# Nanobody substitutions against riboflavin kinase

Target, riboflavin kinase from Mycobacteriales: MNLLGYAAGEIVRGEGRGAPMGFPTANIAAEDESRIPEDGVYFGWFTLADGDPPRGSLHPGTWLPTLVSVGENPTFDGRKRTVEAYVIDFDADLYGANAITELTHLVRKQEQFNSIDELIVAMNGDKASARELMSRYPARPQQS

Starting nanobody, numbered sequentially along the chain: EVQLVESGGGLVQAGGSLRLSCVASGIIISKNILAWYRQPPGNERDWVATIVGNLKALADSVKGRFTVSRDNAKNTLYLQMNSLEPEDTATYYCWDYDDGIWGQGTLVTVSS

Predicted starting complex, target first:
Amino acid sequence: MNLLGYAAGEIVRGEGRGAPMGFPTANIAAEDESRIPEDGVYFGWFTLADGDPPRGSLHPGTWLPTLVSVGENPTFDGRKRTVEAYVIDFDADLYGANAITELTHLVRKQEQFNSIDELIVAMNGDKASARELMSRYPARPQQS
Amino acid sequence: EVQLVESGGGLVQAGGSLRLSCVASGIIISKNILAWYRQPPGNERDWVATIVGNLKALADSVKGRFTVSRDNAKNTLYLQMNSLEPEDTATYYCWDYDDGIWGQGTLVTVSS
Repeated sequence: MNLLGYAAGEIVRGEGRGAPMGFPTANIAAEDESRIPEDGVYFGWFTLADGDPPRGSLHPGTWLPTLVSVGENPTFDGRKRTVEAYVIDFDADLYGANAITELTHLVRKQEQFNSIDELIVAMNGDKASARELMSRYPARPQQS
Repeated sequence: EVQLVESGGGLVQAGGSLRLSCVASGIIISKNILAWYRQPPGNERDWVATIVGNLKALADSVKGRFTVSRDNAKNTLYLQMNSLEPEDTATYYCWDYDDGIWGQGTLVTVSS
């Protein structure tokens, strides 16, 4: 399977908007943005870097399926890429951990929404797409 | 031409150690995403370790026994394998994500 992108770095606090809607996310402060693909929602695989303590059911070197939202935040000095990982079926604190995330499938192109309700519907669709991909790929695929 | 060449494989008894090398030529690998994979006889290729910048990830089956490192001055990726077990018997490959290339592989046989 070919990778569409990579994001690696420390999990930092973001705005936390996903958690109240049932989508707690981990914001990756990616040090090398050159491997981050175009904006959108991706399915992929998430692990902790070697040397980090385990976080809940996640151990360094164990890969869990994840949805990753790639976007941009405007800043005073330009724009900054954002990488928010929602690790599927996972609910533990990841702040301060170092993560490696592989992006394997585009789930949804960047969209603008007219309401929070429309966003929630789209995110639930993303989760359904991820469940289908997890059924097709029950473990992290090998490179070929 | 761009290539990756693995070396350091061989026959070793359980509990022993080996250090595998992957030397790159025709490219500079210092900033590349690099990995080790292994293929046990009659099985699919399995992930072993990845190095991304200063971050490393190792498979659970090798954690605590293997380490991955890179020597930028020698343009070489290493896999240090300690406390080897018969289940570690495989052909070991290095992979360069950025260039989309595999090495040719080096065979490691761990006897009980």

All structures and binding outcomes here are computed predictions, not measurements.

## Leu55→Glu/Tyr97→Phe

Good or bad for binding: Leu55→Glu/Tyr97→Phe?

Prediction: Very bad, so the starting design remains the reference. The binder's Leu55, in CDR2, rests against target Ala8, Ala49, Asn98 and Ile100, and its Tyr97, in CDR3, against target Leu3 and Tyr6. The mutant cannot be placed reliably. A carboxylate probably suits Leu55's largely nonpolar patch poorly, but the lost tyrosine hydroxyl could also matter.

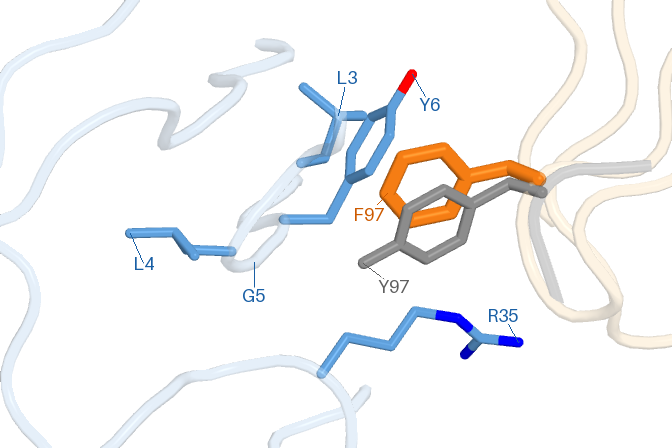
Tyr97→Phe laid onto the reference pose near target Leu3 and Tyr6, with the old side chain gray, the new one orange and target residues blue. These views use one predicted model apiece and draw its polar contacts as dashes; the text goes by what most predictions agree on, which may be fewer bonds.

## Lys56→Glu/Asp98→Ser

Does Lys56→Glu/Asp98→Ser impair binding to the target?

Prediction: Yes, modelled binding is severely impaired, and the reference stays. Lys56 in CDR2 pairs backbone to backbone with target Asp50, while Asp98 in CDR3 forms a salt bridge with target Arg35. No dependable pose emerges for the mutant. Repulsion from Asp50, loss of the salt bridge, or both could be responsible.

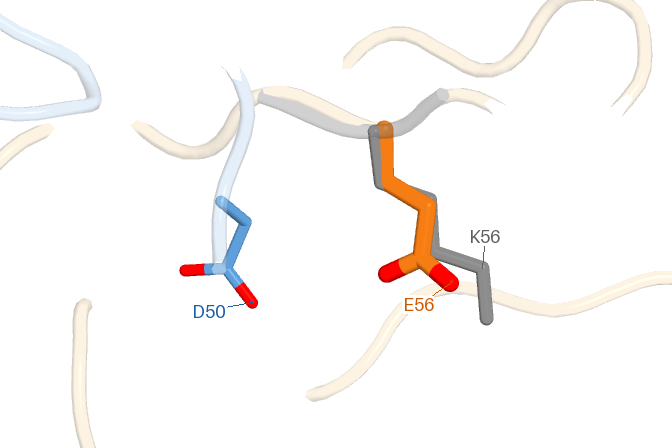
Lys56→Glu overlaid on the reference pose beside target Asp50.

## Asp98→Gly

Would the Asp98→Gly mutant be preferred over the reference for engaging the target?

Prediction: No, the reference is expected to bind far better. This substitution alone leaves the nanobody's placement uncertain. Glycine removes the carboxylate that pairs with target Arg35 and may loosen CDR3, suggesting that Asp98 acts as an anchor.

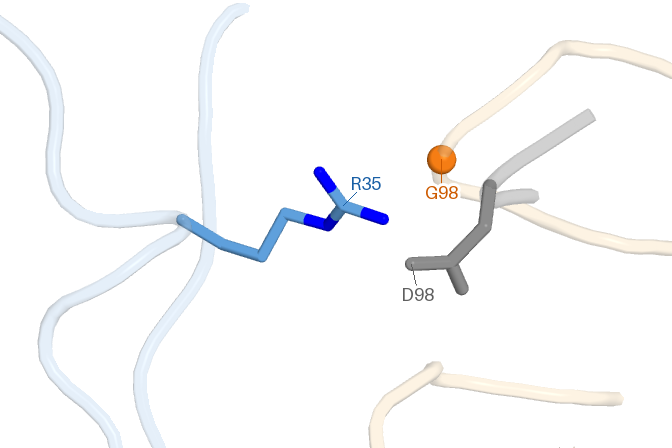
Asp98→Gly beside target Arg35.

## Leu58→Tyr

Good or bad for binding: Leu58→Tyr?

Prediction: Neither good nor bad, and the reference is kept. At this CDR2 position, leucine and tyrosine both lie against target Asp50. Neither complements its negative charge, which may be why the exchange matters so little.

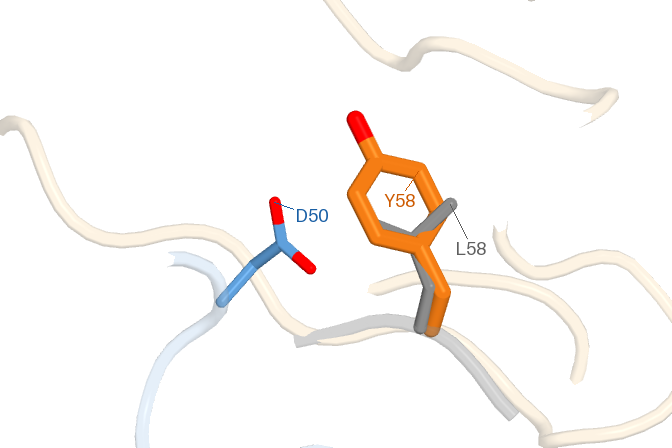
Leu58→Tyr next to target Asp50.

## Tyr97→Trp/Asp98→Trp

Does Tyr97→Trp/Asp98→Trp impair binding?

Prediction: Yes, computed binding falls sharply, and the pair is dropped. In the reference, Tyr97 touches target Leu3 and Tyr6, and Asp98 pairs with target Arg35. The mutant finds no convincing pose. Adjacent tryptophans may crowd CDR3, although losing the acid at 98 could be enough.

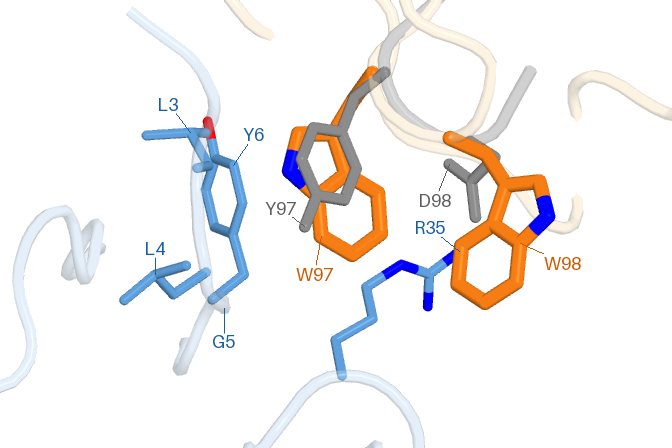
Tyr97→Trp/Asp98→Trp laid onto the reference pose near target Leu3, Tyr6 and Arg35.

## Ile33→Leu

Would the Ile33→Leu mutant be preferred over the reference?

Prediction: Yes, it is expected to bind far better and becomes the reference. Ile33, in CDR1, leans on target Tyr6 and Arg35. Leu33 keeps the Tyr6 packing and adds a backbone hydrogen bond to that residue. Binder Asp98 now also touches and hydrogen-bonds to Tyr6, and binder Leu55 reaches target Gly9, while binder Lys31 loses its backbone hydrogen bond to Arg35. Moving the side-chain branch away from the backbone plausibly lets the loops settle around Tyr6.

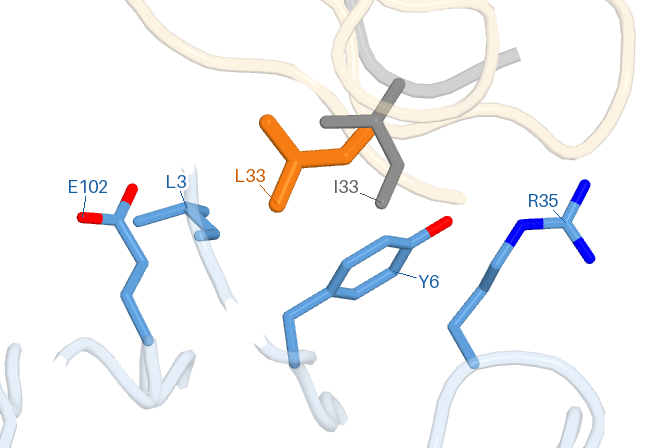
Ile33→Leu among target Leu3, Tyr6, Arg35 and Glu102.

## Lys31→Arg/Tyr97→Arg

Good or bad for binding: Lys31→Arg/Tyr97→Arg?

Prediction: Neither, so the reference stands. Lys31 in CDR1 only grazes target Tyr6 and Asp32. Arg31 gains a salt bridge to Asp32 and a backbone hydrogen bond to target Arg35, whose nearby positive charge may cancel the benefit. Binder Arg97 preserves the tyrosine's packing against target Leu3 and Tyr6 and its hydrogen bond to the Leu3 backbone, but loses the bond to the backbone of target Gly5.

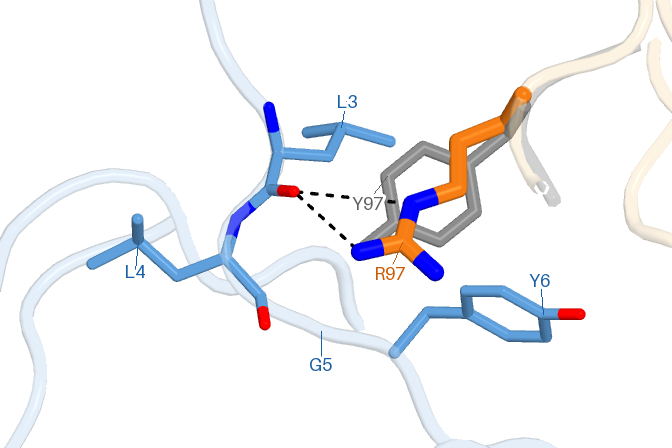
Tyr97→Arg along target Leu3, Leu4, Gly5 and Tyr6.

## Leu33→Phe/Leu58→Tyr

Does Leu33→Phe/Leu58→Tyr impair binding?

Prediction: Yes, modelled binding weakens, and neither substitution is kept. Binder Phe33 spreads across target Tyr6, Ile100 and Glu102 but lacks leucine's backbone hydrogen bond to Tyr6. Binder Tyr58 meets target Asp50 as leucine does, and binder Tyr97 gains a hydrogen bond to target Arg140. Since Leu58→Tyr alone is neutral in the starting design, Phe33 is the likelier cause.

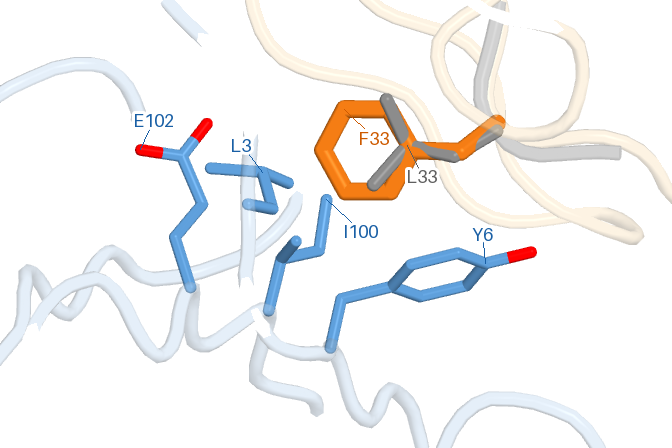
Leu33→Phe with target Tyr6, Ile100 and Glu102.

## Leu33→Trp/Tyr97→Trp

Would the Leu33→Trp/Tyr97→Trp mutant be preferred over the reference?

Prediction: No, the reference is expected to bind far better. Its Leu33 and Tyr97 fit against the target's Leu3 to Tyr6 stretch through packing and hydrogen bonds involving the backbone. The mutant has no trustworthy pose. The indole rings may be too bulky here, though neither can be blamed separately.

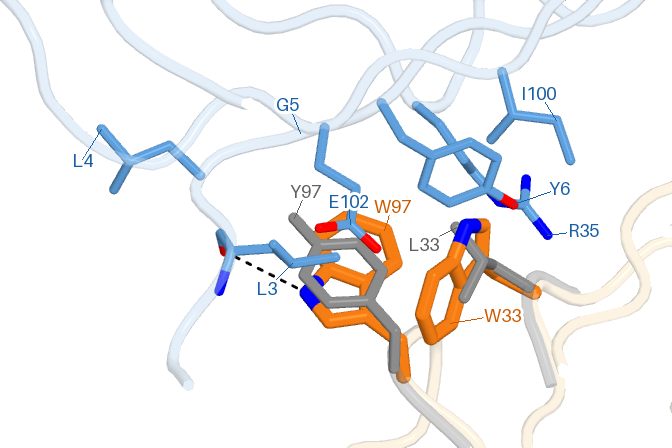
Leu33→Trp/Tyr97→Trp near target Leu3, Tyr6, Arg35 and Ile100.

## Ala57→Val/Leu58→Arg

Good or bad for binding: Ala57→Val/Leu58→Arg?

Prediction: Good, and this mutant becomes the reference. In CDR2, Ala57 only brushes the surface, whereas Val57 nestles against target Thr47, Pro60 and Ile100. Binder Arg58 replaces simple packing against target Asp50 with a salt bridge and a backbone hydrogen bond. Binder Leu55 loses touch with target Gly9. Fuller nonpolar packing and a matched charge may both contribute.

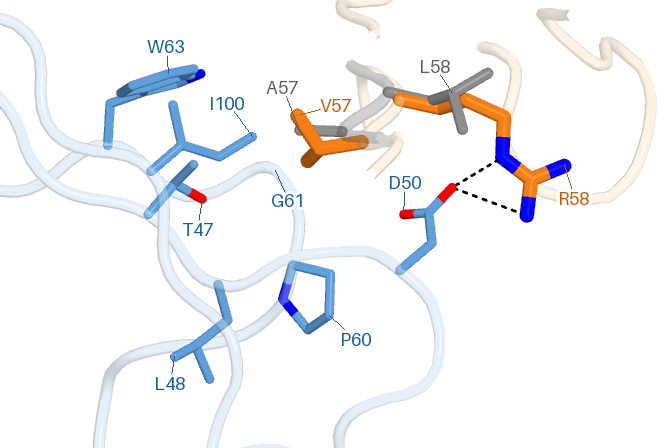
Ala57→Val/Leu58→Arg with target Thr47, Asp50, Pro60 and Ile100.

## Lys56→Thr

Does Lys56→Thr impair binding?

Prediction: No; computed binding is left intact but no better, so Lys56 stays. Threonine retains the backbone pairing with target Asp50 and adds another hydrogen bond to it. That gain may merely offset the removal of a positive charge near the acid.

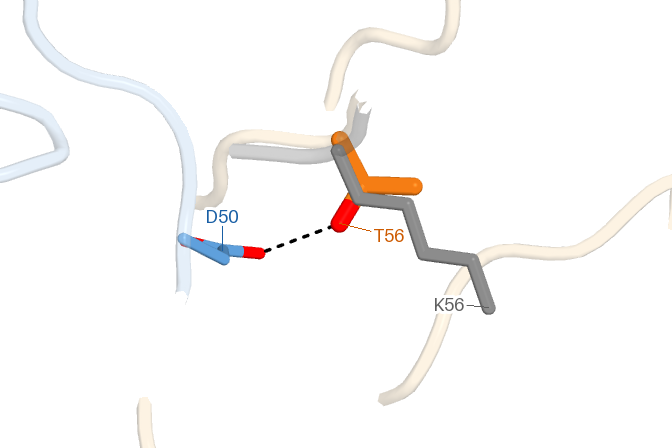
Lys56→Thr beside target Asp50.

## Val57→Ile/Asp98→Gly

Would the Val57→Ile/Asp98→Gly mutant be preferred over the reference?

Prediction: No, the reference is modelled to bind far better. Binder Ile57 keeps valine's contacts and extends to target Trp63. Gly98, however, gives up the aspartate's hydrogen bond and packing with target Tyr6 and scarcely reaches target Arg35. New hydrogen bonds from binder Lys31 to Tyr6 and binder Asn32 to Arg35 do not compensate. Asp98→Gly is the probable cause, given its effect alone on the starting design.

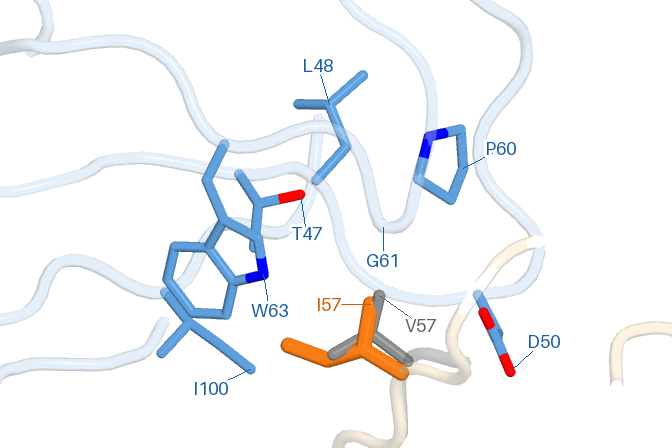
Val57→Ile among target Thr47, Pro60, Trp63 and Ile100.

## Leu33→Gly/Trp95→Phe

Good or bad for binding: Leu33→Gly/Trp95→Phe?

Prediction: Neither, and the reference is unchanged. Binder Gly33 loses leucine's packing against target Tyr6 yet keeps the backbone hydrogen bond, hinting that this bond matters more than bulk. In CDR3, Phe95 touches target Met1, whereas Trp95 touches target Gln143. The framework may make up for some lost packing, as its Tyr37 hydrogen-bonds to target Arg140 and its Arg45 meets Gln143.

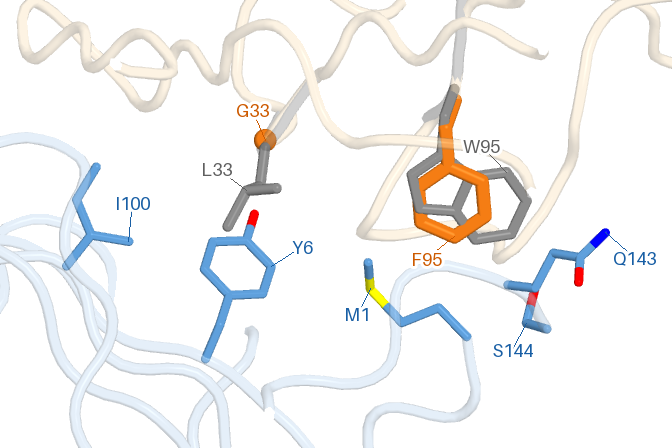
Leu33→Gly/Trp95→Phe with target Met1, Tyr6 and Gln143.

## Val52→Phe/Tyr97→Arg

Does Val52→Phe/Tyr97→Arg impair binding?

Prediction: Yes, modelled binding is much weaker, and the reference holds. Val52 in CDR2 sits against target Tyr6, Ala8 and Ile100. Phe52 loses Ile100, as does binder Val57. Binder Arg97 keeps tyrosine's contact with target Leu3, bonds to its backbone and touches Tyr6, while binder Lys31 and Asn32 gain hydrogen bonds to target Arg35. Because Arg97 is tolerated alongside Arg31, an oversized ring at 52 is the likelier problem.

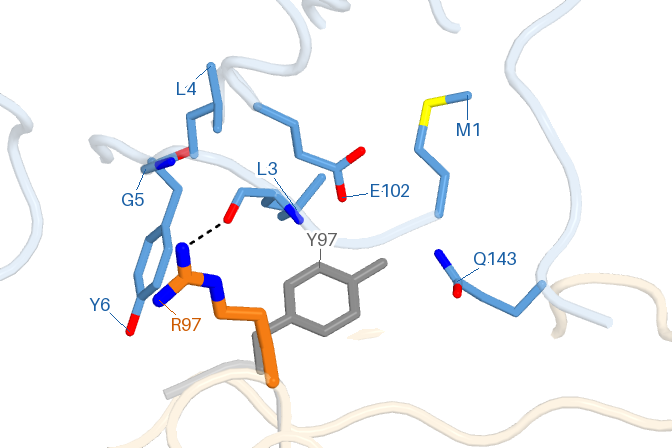
Tyr97→Arg near target Leu3, Gly5 and Tyr6.

## Leu33→Phe/Leu55→Arg

Would the Leu33→Phe/Leu55→Arg mutant be preferred over the reference?

Prediction: No; neither is expected to bind better, so the reference stays. Binder Phe33 touches target Tyr6 and Glu102 but again forfeits the backbone hydrogen bond. Binder Arg55 keeps leucine's contacts with target Ala49 and Asn98, trades target Ala8 for Gly9 and Ile100, and adds a hydrogen bond to Asn98 and a salt bridge to target Glu31. A gain at 55 may balance a loss at 33.

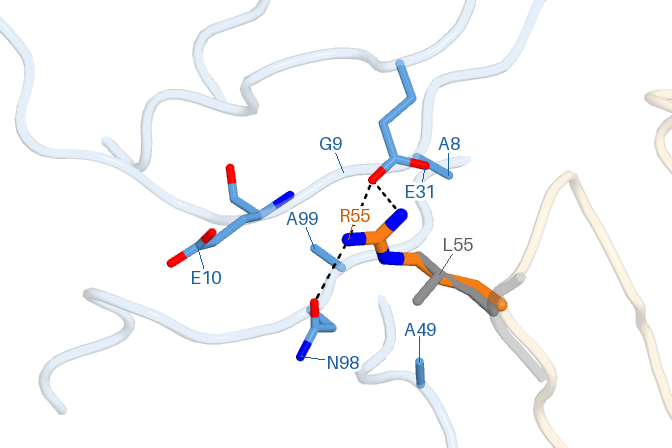
Leu55→Arg among target Gly9, Glu31, Ala49 and Asn98.

## Thr50→Tyr/Leu55→Phe

Good or bad for binding: Thr50→Tyr/Leu55→Phe?

Prediction: Very bad, and both are discarded. Thr50 in CDR2 hardly reaches target Arg140, whereas Tyr50 lies against target Trp63 and Glu102 and hydrogen-bonds to Glu102 and Arg140. Binder Phe55 adds target Gly9 and Glu31 to leucine's contacts. Yet binder Val52 loses target Ala8 and Ile100, and framework Trp47 loses target Gly61. One or both rings seem to gain contacts by disturbing the existing fit.

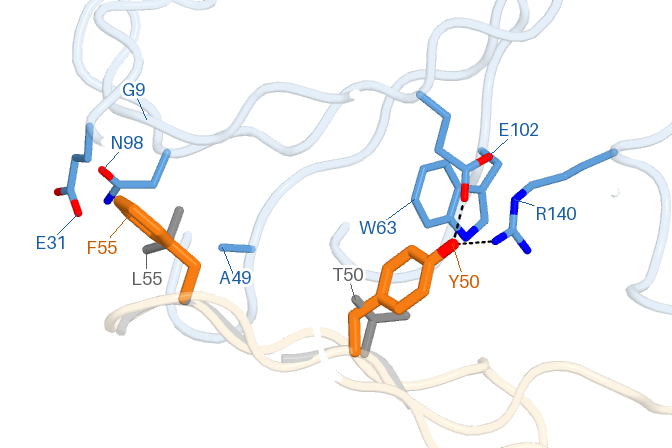
Thr50→Tyr/Leu55→Phe with target Glu31, Trp63, Glu102 and Arg140.

## Asn54→Ser/Tyr97→Gly

Does Asn54→Ser/Tyr97→Gly impair binding?

Prediction: No, it improves computed binding, and both substitutions are kept. Asn54 in CDR2 has no stable partner, but Ser54 hydrogen-bonds to target Glu31, including through the backbone. Binder Gly97 only skims target Asn2 and Leu3, and binder Trp95 takes over the tyrosine's packing against Leu3. Binder Asn32 gains a hydrogen bond to target Arg35. The small hydroxyl side chain may suit Glu31 while glycine lets CDR3 resettle, but their effects cannot be separated.

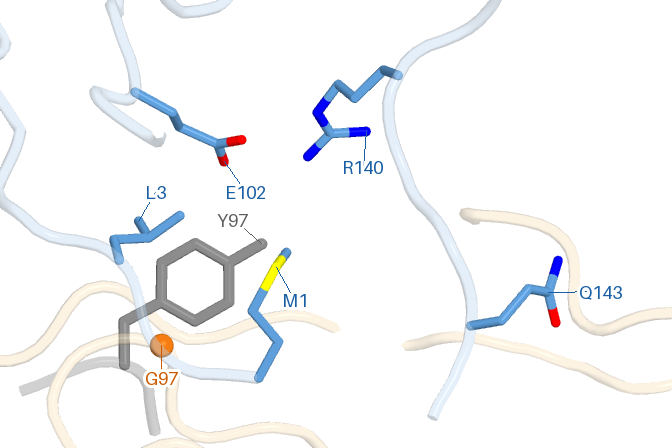
Tyr97→Gly near target Met1, Leu3 and Glu102.

## The best design

The best design carries Ile33→Leu/Asn54→Ser/Ala57→Val/Leu58→Arg/Tyr97→Gly and is predicted to bind far better than the starting nanobody, with a confidently modelled interface.

Its sequence: EVQLVESGGGLVQAGGSLRLSCVASGIIISKNLLAWYRQPPGNERDWVATIVGSLKVRADSVKGRFTVSRDNAKNTLYLQMNSLEPEDTATYYCWDGDDGIWGQGTLVTVSS

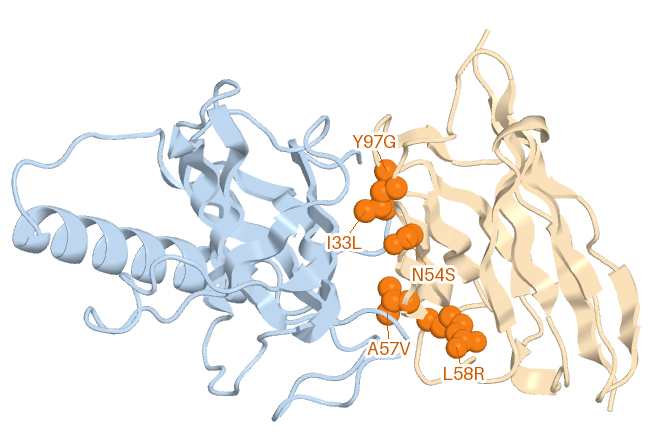
The whole final complex, with the target pale blue, the binder pale orange and side chains that differ from the start as orange spheres.

## What does this target want from a binder?

The predictions favor a close fit around target Tyr6 and Arg35. Binder Asp98 hydrogen-bonds to the first and forms a salt bridge with the second, and every mutant that replaces it fares far worse. At binder position 33, leucine is strongly favored over isoleucine, apparently because it permits a backbone hydrogen bond to Tyr6.

In CDR2, they favor modest aliphatic side chains, Val52, Leu55 and Val57, over the target strands bearing Ala8, Thr47 and Ile100. Polar partners meet the neighboring acids: binder Ser54 at target Glu31, and binder Arg58 and the backbone of position 56 at target Asp50. Support for Ser54, Val57 and Arg58 comes only from paired substitutions. Framework Trp47, never varied, covers target Gly61, Trp63 and Arg140. Binder position 97 need not be aromatic.

The predictions argue against removing Asp98 and, less certainly, against an acid at binder position 55, aromatic rings at 33, 50 or 52, and tryptophan at 97. Added contacts appear to be worth little when they displace the central packing or the hydrogen bonds to target Tyr6.